The target was a protein from the Rhizobium/Agrobacterium group, annotated as a nucleoside-diphosphate kinase. The site lay across two helical stretches and a neighboring strand, where hydrophobic side chains sat among polar and charged ones.

Target sequence: MSSLHRTMPVIGATDFQTLSRLTIVALSNDFDVGPDLSDKLENLWVLADDQVSTDTVCLGSTVSYEVDGEKRQVTVVLPDEVRVDAAHLSVLTPLGVALLGLKPGDRGEWNSRDGRQHQLTVVSVDRAGQRWAVASLAANNQ

The starting binder was an antibody Fv: VH: QVQLQESGPGLVKPSQTLSLTCSFSGFSRPLSKMVAGWIRQPSGKGLEWLAYIKSDGSTNYNPSLKSRLTISKDTSKNQVSLKITSVTAADTAVYFCARMIIFTAHYWGQGTLVTVSS VL: DIQMTQSTSSLSASVGDRVTITCRASQRINVFLAWYQQKPGKAVKLLIYYVKDLRSGVPSRFSGSGSGTDYTLTISSLQQEDFATYFCQQSFSPHYTFGQGTKLEIK

Predicted starting complex, target first:
């Protein structure tokens, strides 16, 4: 029995459109990460939004990952959404590009701005900020 | 200024191999970081996708022509090439190269006419 | 493979008219639909990518819409320079295909 290797991360169609627009702007303004994001999006498997598992890294995901045995946590956001006090990571960065589409257990690679290569392993992913309908208040018999 | 320039033979005899080259110039990024493709258009007809080559060198071909097509790129010359073997009159067309950005052709060359005739 | 159909091959209109060009896919293609413009003897230009996103430099009178299998390109007020052939293209499958084209002739 051959083993299946998961070699292609996935993305939802809405995030694909948003990130593609961002990439085209980034390429037009000669952002260094533009080609990396373009390459990433061309190698992701695009699914309908409701077919993407909740543990797939997407825009708005809070990702716990490990680098050199150290655990780290970031929330992947658009450049305009970065807030320093919220541990946000712009998707328009080498690390942000590397994280997109990964799932727990997946490995990613990126080069920091000083040119050093780094590797990560995704530990956990919390769902992007999709709002849930909250069930009406249930009467408690107490 | 950004430019894609096709170069081809103009006239090719049936059963021969058609070779096309596209030169990329004026882009701020090297061809090794780009996706390039080829499209053709027979006279008075629609557009037909032929092939593309990704930044990592992987290729995709039109399935109906796959056995006859080879796309390659020479990143040192910023050139992309297409070969079509065993040509017939059905291969007479204007051939365009393009730069692909995330599955769409954002930049096109002016096209080069290739006629397959005895 | 996914067939793209532009049912109208040729269409005449006057400057100032609102023009709609349609494109139908043989299966659902999600957002993977683009529109291109070609003028005689000229390079093809991308107008719209991912159904509705306008390429930089394309006039705002152009718009795209649609979902599922049915897509449209609209020119809200036709200009003389819009005389061209318009192609839709899907990229949902790795084998990209184009519609047959709709030639827009200005009266």
């Amino acid at each position: 029995m051959s083993s299946l290797h998961r070699t292609m991360p996935v993305i939802g169609a809405t995030d694909f459109q948003t990130l593609s627009r961002l990439t085209i702007v980034a390429l037009s303004n000669d952002f260094d990460v533009g080609p990396d994001l373009s390459d990433k999006l061309e190698n992701l498997w695009v699914l309908a939004d409701d077919q993407v598992s909740t543990d797939t890294v997407c825009l708005g995901s809070t990702v716990s990952y490990e680098v050199d045995g150290e655990k780290r946590q970031v929330t992947v956001v658009l450049p305009d959404e970065v807030r320093v006090d919220a541990a946000h990571l712009s998707v328009l960065t080498p690390l942000g590009v590397a994280l997109l589409g990964l799932k727990p257990g997946d490995r990613g690679e990126w080069n920091s701005r000083d040119g050093r290569q780094h590797q990560l392993t995704v530990v956990s992913v919390d769902r992007a900020g999709q709002r849930w309908a909250v069930a009406s208040l249930a009467a408690n018999n107490q | 200024q950004v430019q894609l320039q096709e170069s081809g033979p103009g006239l090719v005899k049936p059963s021969q191999t058609l070779s096309l080259t596209c030169s990329f110039s004026g882009f701020s990024r090297p061809l090794s970081k780009m996706v390039a493709g080829w499209i053709r258009q027979p006279s008075g007809k629609g557009l037909e996708w032929l092939a593309y080559i990704k930044s990592d060198g992987s290729t995709n071909y039109n399935p109906s022509l796959k056995s006859r097509l080879t796309i390659s790129k020479d990143t040192s010359k910023n050139q992309v090439s297409l070969k079509i073997t065993s040509v017939t009159a059905a291969d007479t067309a204007v051939y365009f190269c393009a730069r692909m950005i995330i599955f769409t052709a954002h930049y096109w060359g002016q096209g080069t006419l290739v006629t397959v005739s005895s | 493979d996914i067939q793209m159909t532009q049912s109208t091959s040729s269409l005449s209109a006057s400057v100032g008219d609102r023009v709609t060009i349609t494109c139908r896919a043989s299966q659902r293609i999600n957002v993977f639909l683009a529109w291109y413009q070609q003028k005689p003897g000229k390079a093809v230009k991308l107008l719209i990518y991912y159904v509705k996103d306008l390429r930089s430099g394309v006039p705002s009178r152009f718009s795209g819409s649609g979902s599922g299998t049915d897509y449209t390109l609209t020119i809200s007020s036709l200009q003389q320079e819009d005389f061209a052939t318009y192609f839709c293209q899907q990229s949902f499958s790795p084998h990209y295909t184009f519609g047959q084209g709709t030639k827009l002739e200005i009266k």

Every complex described here was modeled, and every binding outcome was a prediction rather than a measurement. Numbering runs sequentially along each chain. Binder residues are marked heavy or light, and all others belong to the target.

The first variant, heavy Ile102→Thr, was predicted to lower affinity sharply. In the starting design, this CDR-H3 isoleucine lay against target Phe16, Ser20, Thr23, Ser38 and Leu41, spanning both helices, while its backbone hydrogen-bonded to Glu42. The threonine variant could not be placed reliably on the target, so its contacts were unknown. A smaller, more polar side chain may have filled the pocket poorly. The starting design stayed ahead.

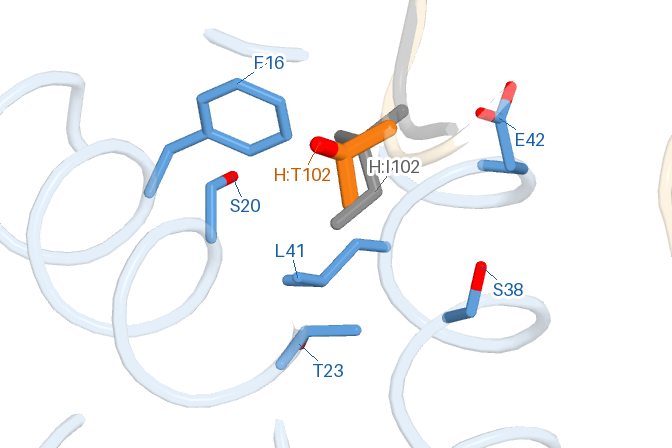
Heavy Ile102→Thr, with the old side chain gray, the new one orange, and target Phe16, Ser20, Thr23, Ser38, Leu41 and Glu42 blue. Only one of the repeated predictions is pictured each time, with dashes for its possible hydrogen bonds; the text goes by what most predictions agree on, which may be fewer bonds.

The modeled complex suggested that heavy Ser28→Asp, heavy Val35→Ala and light Tyr50→Phe together left binding about the same. In CDR-H1, the aspartate replaced a hydrogen bond to target Asp30 with a close approach of like charges, and the alanine gave up a faint contact with Glu42. Heavy Arg29 and heavy Ile102 also lost some contact. In CDR-L2, the phenylalanine rested on target Phe16 and Ser20 as tyrosine had. The contacts did not explain why the losses cost so little, and none of the mutations was kept.

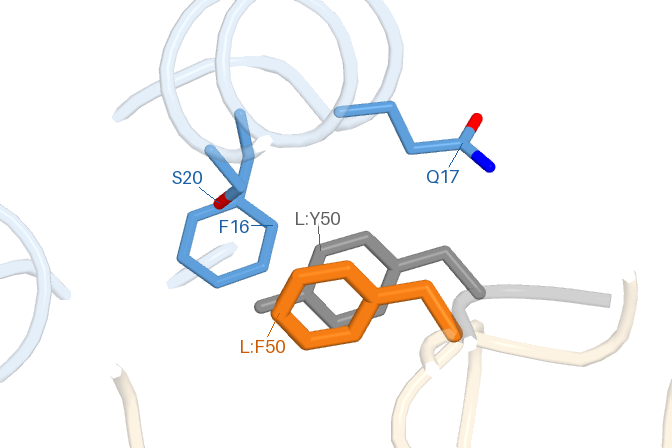
Light Tyr50→Phe beside target Phe16, Gln17 and Ser20.

Per the model, heavy Phe103→Lys probably enhanced recognition of the target. The CDR-H3 phenylalanine had touched target Phe16 and Glu42. Lysine lost the Phe16 contact but stayed against Glu42 and hydrogen-bonded to it through its own backbone. A flexible, positive side chain plausibly suited this acidic neighbor better than a ring did, although no salt bridge was seen. This became the best design so far.

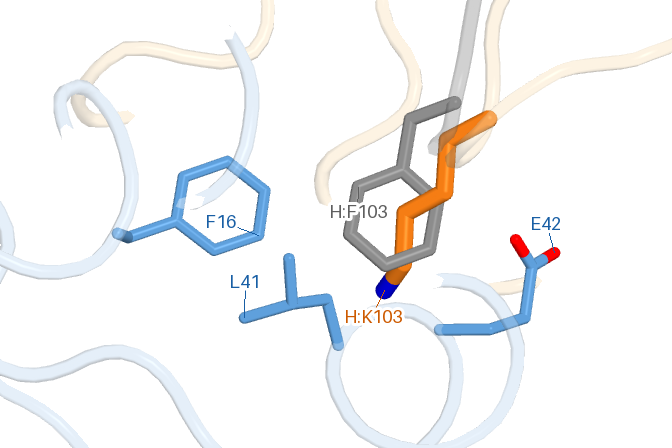
Heavy Phe103→Lys with target Phe16, Leu41 and Glu42.

In the prediction, the light Phe32→Leu variant looked like a better binder than the best design so far. Both side chains met target Phe16 and Val46 from CDR-L1, so the visible differences lay elsewhere. Heavy Lys103 now reached Phe16 and hydrogen-bonded to the backbone of Glu42, and heavy Val35 settled against Glu42. Meanwhile, heavy His106 left target Ile24, and light Val31 left Phe16. The smaller leucine may have let CDR-H3 seat more closely. It was carried forward.

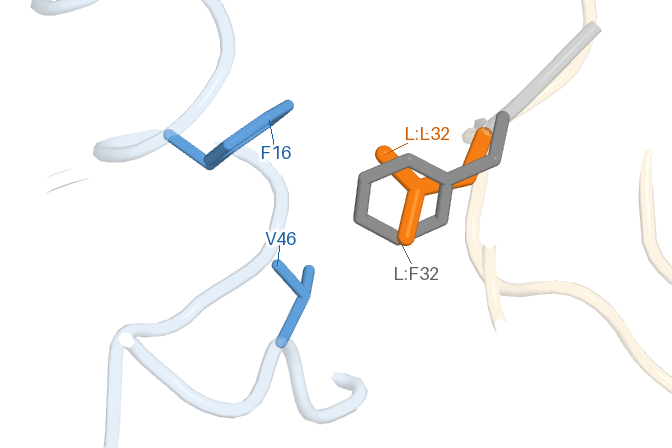
Light Phe32→Leu with target Phe16 and Val46.

Carrying heavy Arg29→Gly, heavy Val35→Thr and light Tyr49→Lys, the binder was expected to attach about as firmly as before. The CDR-H1 arginine had hydrogen-bonded to the backbone of target Asp30 and Phe31 and leaned on Asp30 and Pro35, whereas glycine made no lasting contact. The threonine lost the packing against Glu42, and the framework lysine only grazed Ile24, where tyrosine had rested. These contacts apparently contributed little overall, though individual effects could not be separated. The variant was set aside.

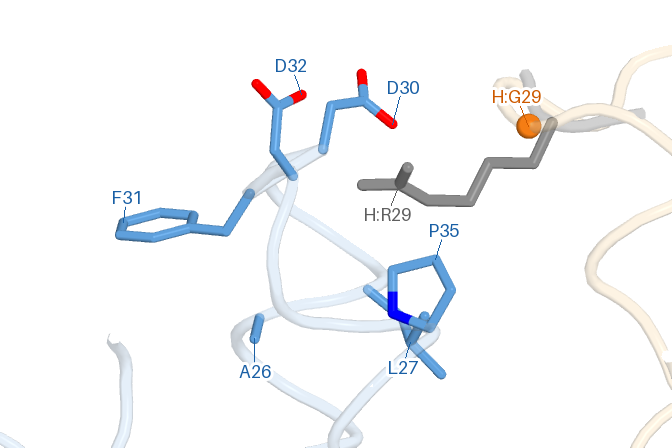
Heavy Arg29→Gly near target Leu27, Asp30, Phe31 and Pro35.

Once light Asn30→Leu was introduced, the predicted interaction persisted essentially unaltered. The CDR-L1 asparagine had touched target Val46 and hydrogen-bonded to its backbone. Leucine exchanged that bond for broader contact with Val46, Leu47 and Ala48. The added hydrophobic packing perhaps balanced the lost bond, and asparagine was retained.

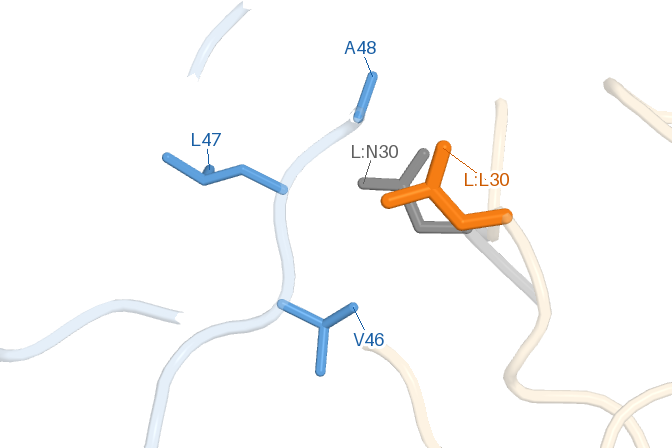
Light Asn30→Leu alongside target Val46, Leu47 and Ala48.

The light Phe92→Gly variant was computed to roughly preserve affinity. This CDR-L3 phenylalanine had only brushed target Trp45 and Val46. Glycine kept a slight contact with Trp45, and light Pro94 came to rest on that ring. Removing a large side chain probably cost little because it had been so loosely engaged. The best design so far did not change.

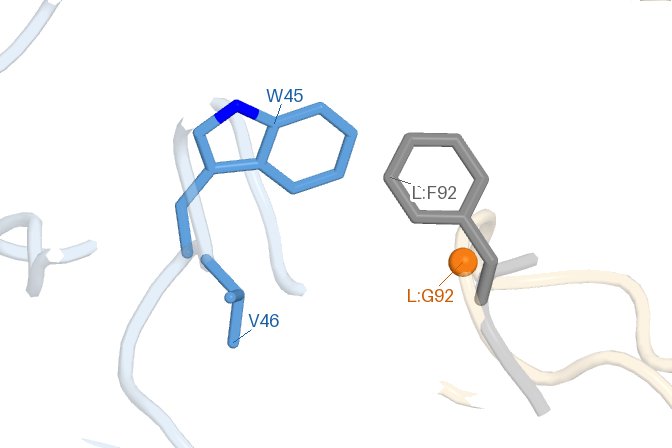
Light Phe92→Gly near target Trp45 and Val46.

The modeled complex suggested that heavy Lys54→Leu loosened binding relative to the best design so far. From CDR-H2, lysine had lain against target Glu42 and hydrogen-bonded to Asn43. Leucine touched Asp39 and Glu42 but offered neither a positive charge nor a side-chain hydrogen bond, which likely made it a poor partner for this acidic patch. Contacts elsewhere shifted both ways, with heavy Tyr52 reaching Glu42 as heavy Val35 left it. Lysine stayed.

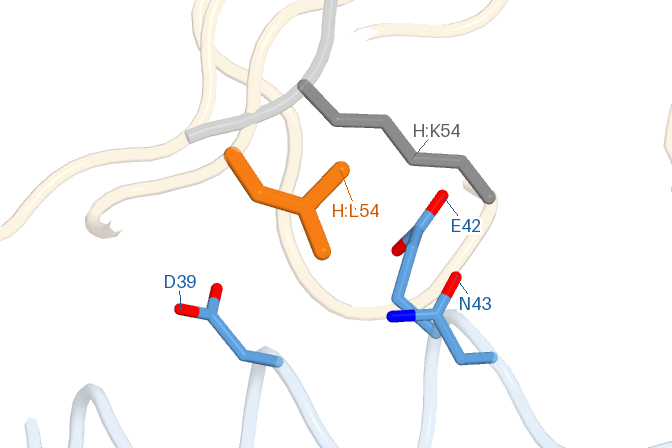
Heavy Lys54→Leu with target Asp39, Glu42 and Asn43.

Per the model, heavy Lys103→Tyr probably impaired recognition severely. Like lysine, tyrosine met target Phe16 and Glu42, and it hydrogen-bonded to the backbone of Leu41 and Glu42. However, the bond from its own backbone to Glu42 was gone, heavy Val35 lost Glu42, and heavy Lys54 lost both Glu42 and Asn43. Together with the earlier phenylalanine, this suggested that an uncharged ring fitted here less well than lysine, which was kept.

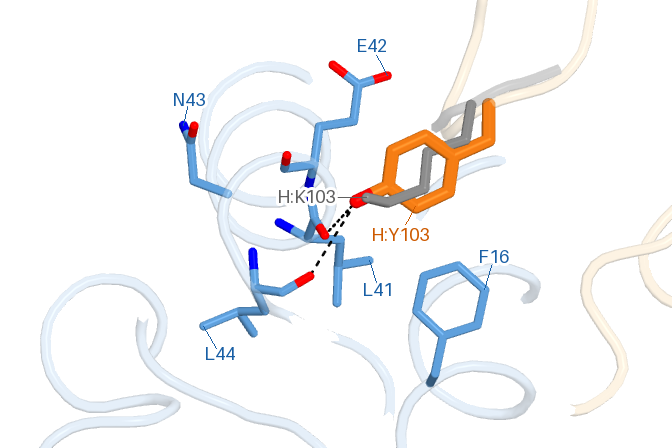
Heavy Lys103→Tyr among target Phe16, Leu41, Glu42, Asn43 and Leu44.

As modeled, the heavy Ile102→Gly variant looked like a far worse binder than the best design so far. Glycine preserved the backbone hydrogen bond to target Glu42 but lost all the packing across the two helices. A new hydrogen bond from light Tyr50 to target Ser20 did not make up the difference. The value of this position therefore seemed to lie largely in its side chain, and isoleucine remained.

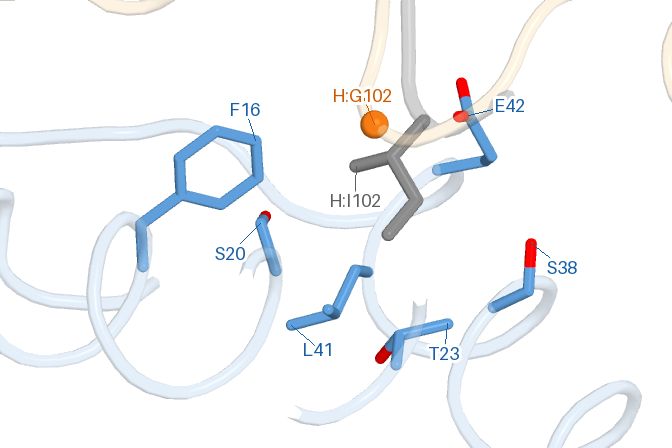
Heavy Ile102→Gly with target Phe16, Ser20, Thr23, Ser38, Leu41 and Glu42.

Carrying heavy Arg29→Ile, heavy Met100→Ile and light Phe92→Tyr, the binder was predicted to attach more firmly. Heavy Ile29 gave up the arginine's hydrogen bonds and only skimmed target Pro35. Heavy Ile100, in CDR-H3, just reached Glu42, where methionine had made no consistent contact. Light Tyr92 was as marginal against target Trp45 and Val46 as phenylalanine had been. These contacts did not explain the gain, and no single mutation could be credited. All three passed into the new best design so far.

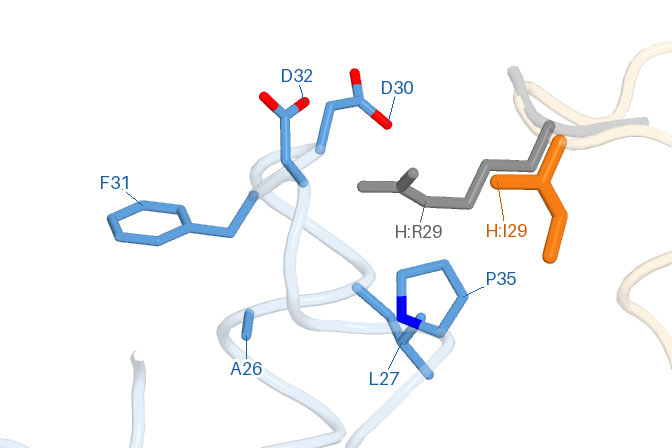
Heavy Arg29→Ile near target Leu27, Asp30, Phe31 and Pro35.

Once light Tyr92→Trp was introduced, the computed interaction stayed about as strong. Tryptophan turned a glancing contact into packing against target Trp45 and added a hydrogen bond to the backbone of Val46. Since glycine had also made little difference here, the position appeared tolerant of very different sizes. Tyrosine was retained.

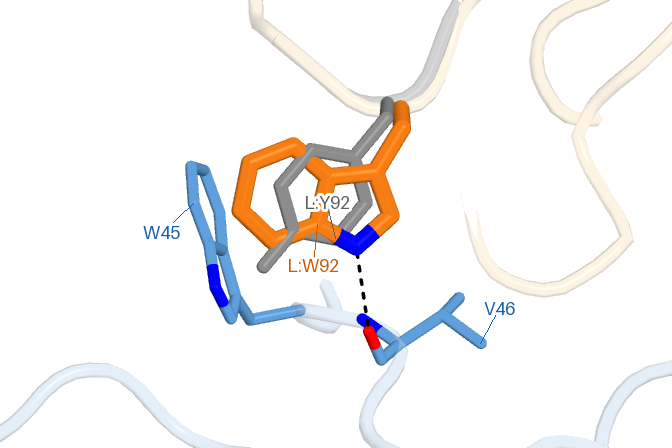
Light Tyr92→Trp beside target Trp45 and Val46.

The heavy Ile102→Asn variant was predicted to lower affinity. Asparagine still touched target Ser20 and Leu41, kept the backbone bond to Glu42 and added a hydrogen bond to Ser38, but it no longer reached Phe16 or Thr23. An amide must shed water to enter a pocket, and the new bond probably could not repay both that cost and the lost packing. The mutation was dropped.

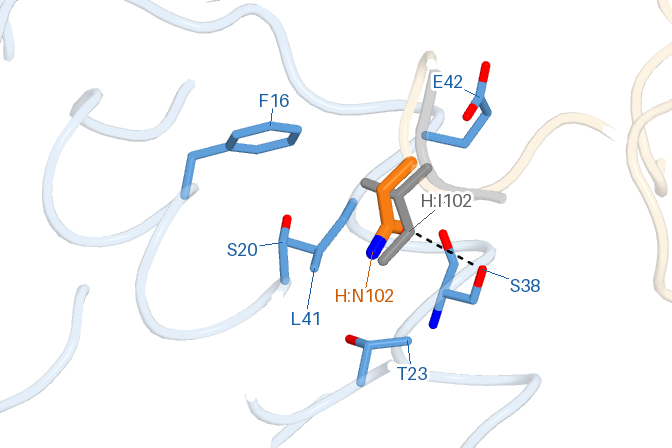
Heavy Ile102→Asn with target Phe16, Ser20, Thr23, Ser38, Leu41 and Glu42.

The modeled complex suggested that light Leu32→Val, light Tyr50→Arg and light Pro94→Trp together loosened binding. The shorter valine held target Phe16 but lost Val46. Arginine spread over Phe16, Gln17, Ser20 and Arg21, bringing its positive charge close to that of Arg21. The CDR-L3 tryptophan met target Met8, Asn43 and Leu44 instead of Trp45. Repulsion or lost packing could have been responsible, but no mutation was tested alone, and none was kept.

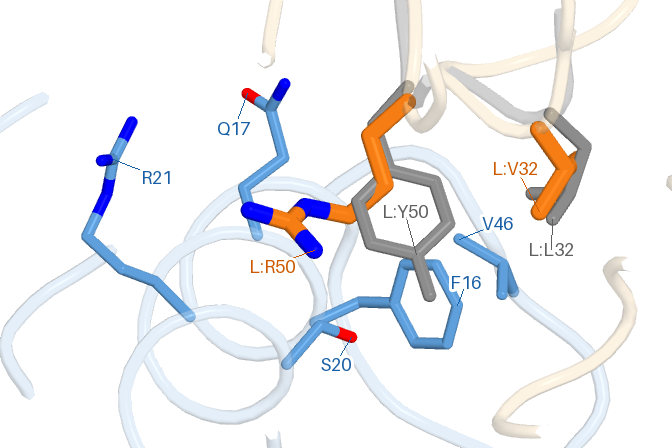
Light Tyr50→Arg and light Leu32→Val with target Phe16, Gln17, Ser20, Arg21 and Val46.

Per the model, light Lys52→His probably left recognition intact. The CDR-L2 lysine had sat near the like-charged target Arg21, whereas histidine made only slight contact with Gln17. Removing that pairing brought no clear benefit, so any repulsion was presumably mild. The best design so far kept its lysine.

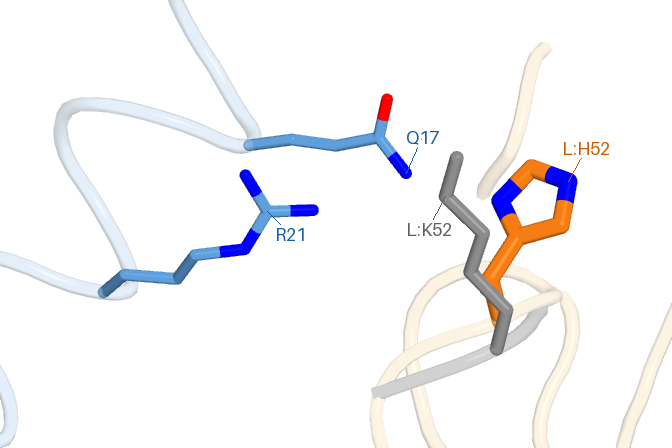
Light Lys52→His near target Gln17 and Arg21.

In the prediction, the heavy Ile102→Gln variant looked like a much worse binder than the best design so far. Glutamine kept most of isoleucine's contacts and hydrogen-bonded to target Ser38, but it lost Phe16. Heavy Lys103 also lost a bond to the backbone of target Leu44, while heavy Lys33 gained a salt bridge to Asp36. As with asparagine, a polar group seemed a poor substitute for hydrophobic bulk, and isoleucine stayed.

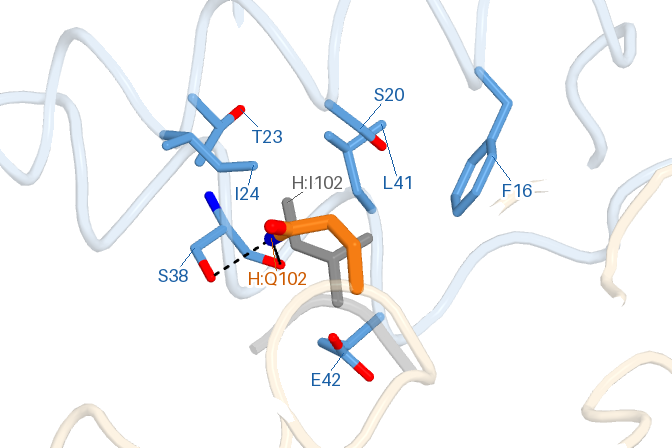
Heavy Ile102→Gln with target Phe16, Ser20, Thr23, Ser38, Leu41 and Glu42.

The best design overall carried heavy Arg29→Ile, heavy Met100→Ile, heavy Phe103→Lys, light Phe32→Leu and light Phe92→Tyr. It ranked far above the start in predicted binding, and its interface was modeled with confidence.

Final sequence: VH: QVQLQESGPGLVKPSQTLSLTCSFSGFSIPLSKMVAGWIRQPSGKGLEWLAYIKSDGSTNYNPSLKSRLTISKDTSKNQVSLKITSVTAADTAVYFCARIIIKTAHYWGQGTLVTVSS VL: DIQMTQSTSSLSASVGDRVTITCRASQRINVLLAWYQQKPGKAVKLLIYYVKDLRSGVPSRFSGSGSGTDYTLTISSLQQEDFATYFCQQSYSPHYTFGQGTKLEIK

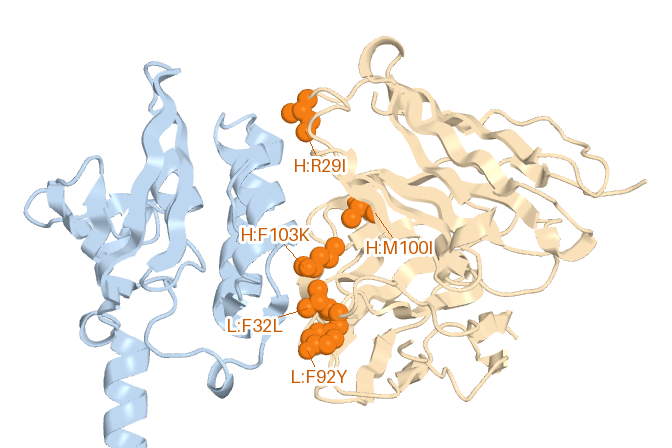
The whole final complex, with the target pale blue, the binder pale orange and side chains that differ from the start as orange spheres.

The predictions favored an interface centered on CDR-H3. Heavy position 102 appeared to need a hydrophobic side chain reaching from target Phe16 to Leu41, and isoleucine outranked every replacement tried. Around target Glu42 and Asn43, the preference was for flexible, positive hydrogen-bond donors, supplied by lysines at heavy positions 103 and 54. At light position 32, a medium-sized leucine touching both Phe16 and Val46 was favored over phenylalanine. Light positions 30, 52 and 92 tolerated the alternatives tried, and heavy Arg29 seemed dispensable.

The predictions argued against glycine or polar residues at heavy 102, aromatic rings at heavy 103 and leucine at heavy 54. Less certainly, because the mutations came together, they cautioned against valine at light 32, arginine at light 50 beside target Arg21, and tryptophan at light 94.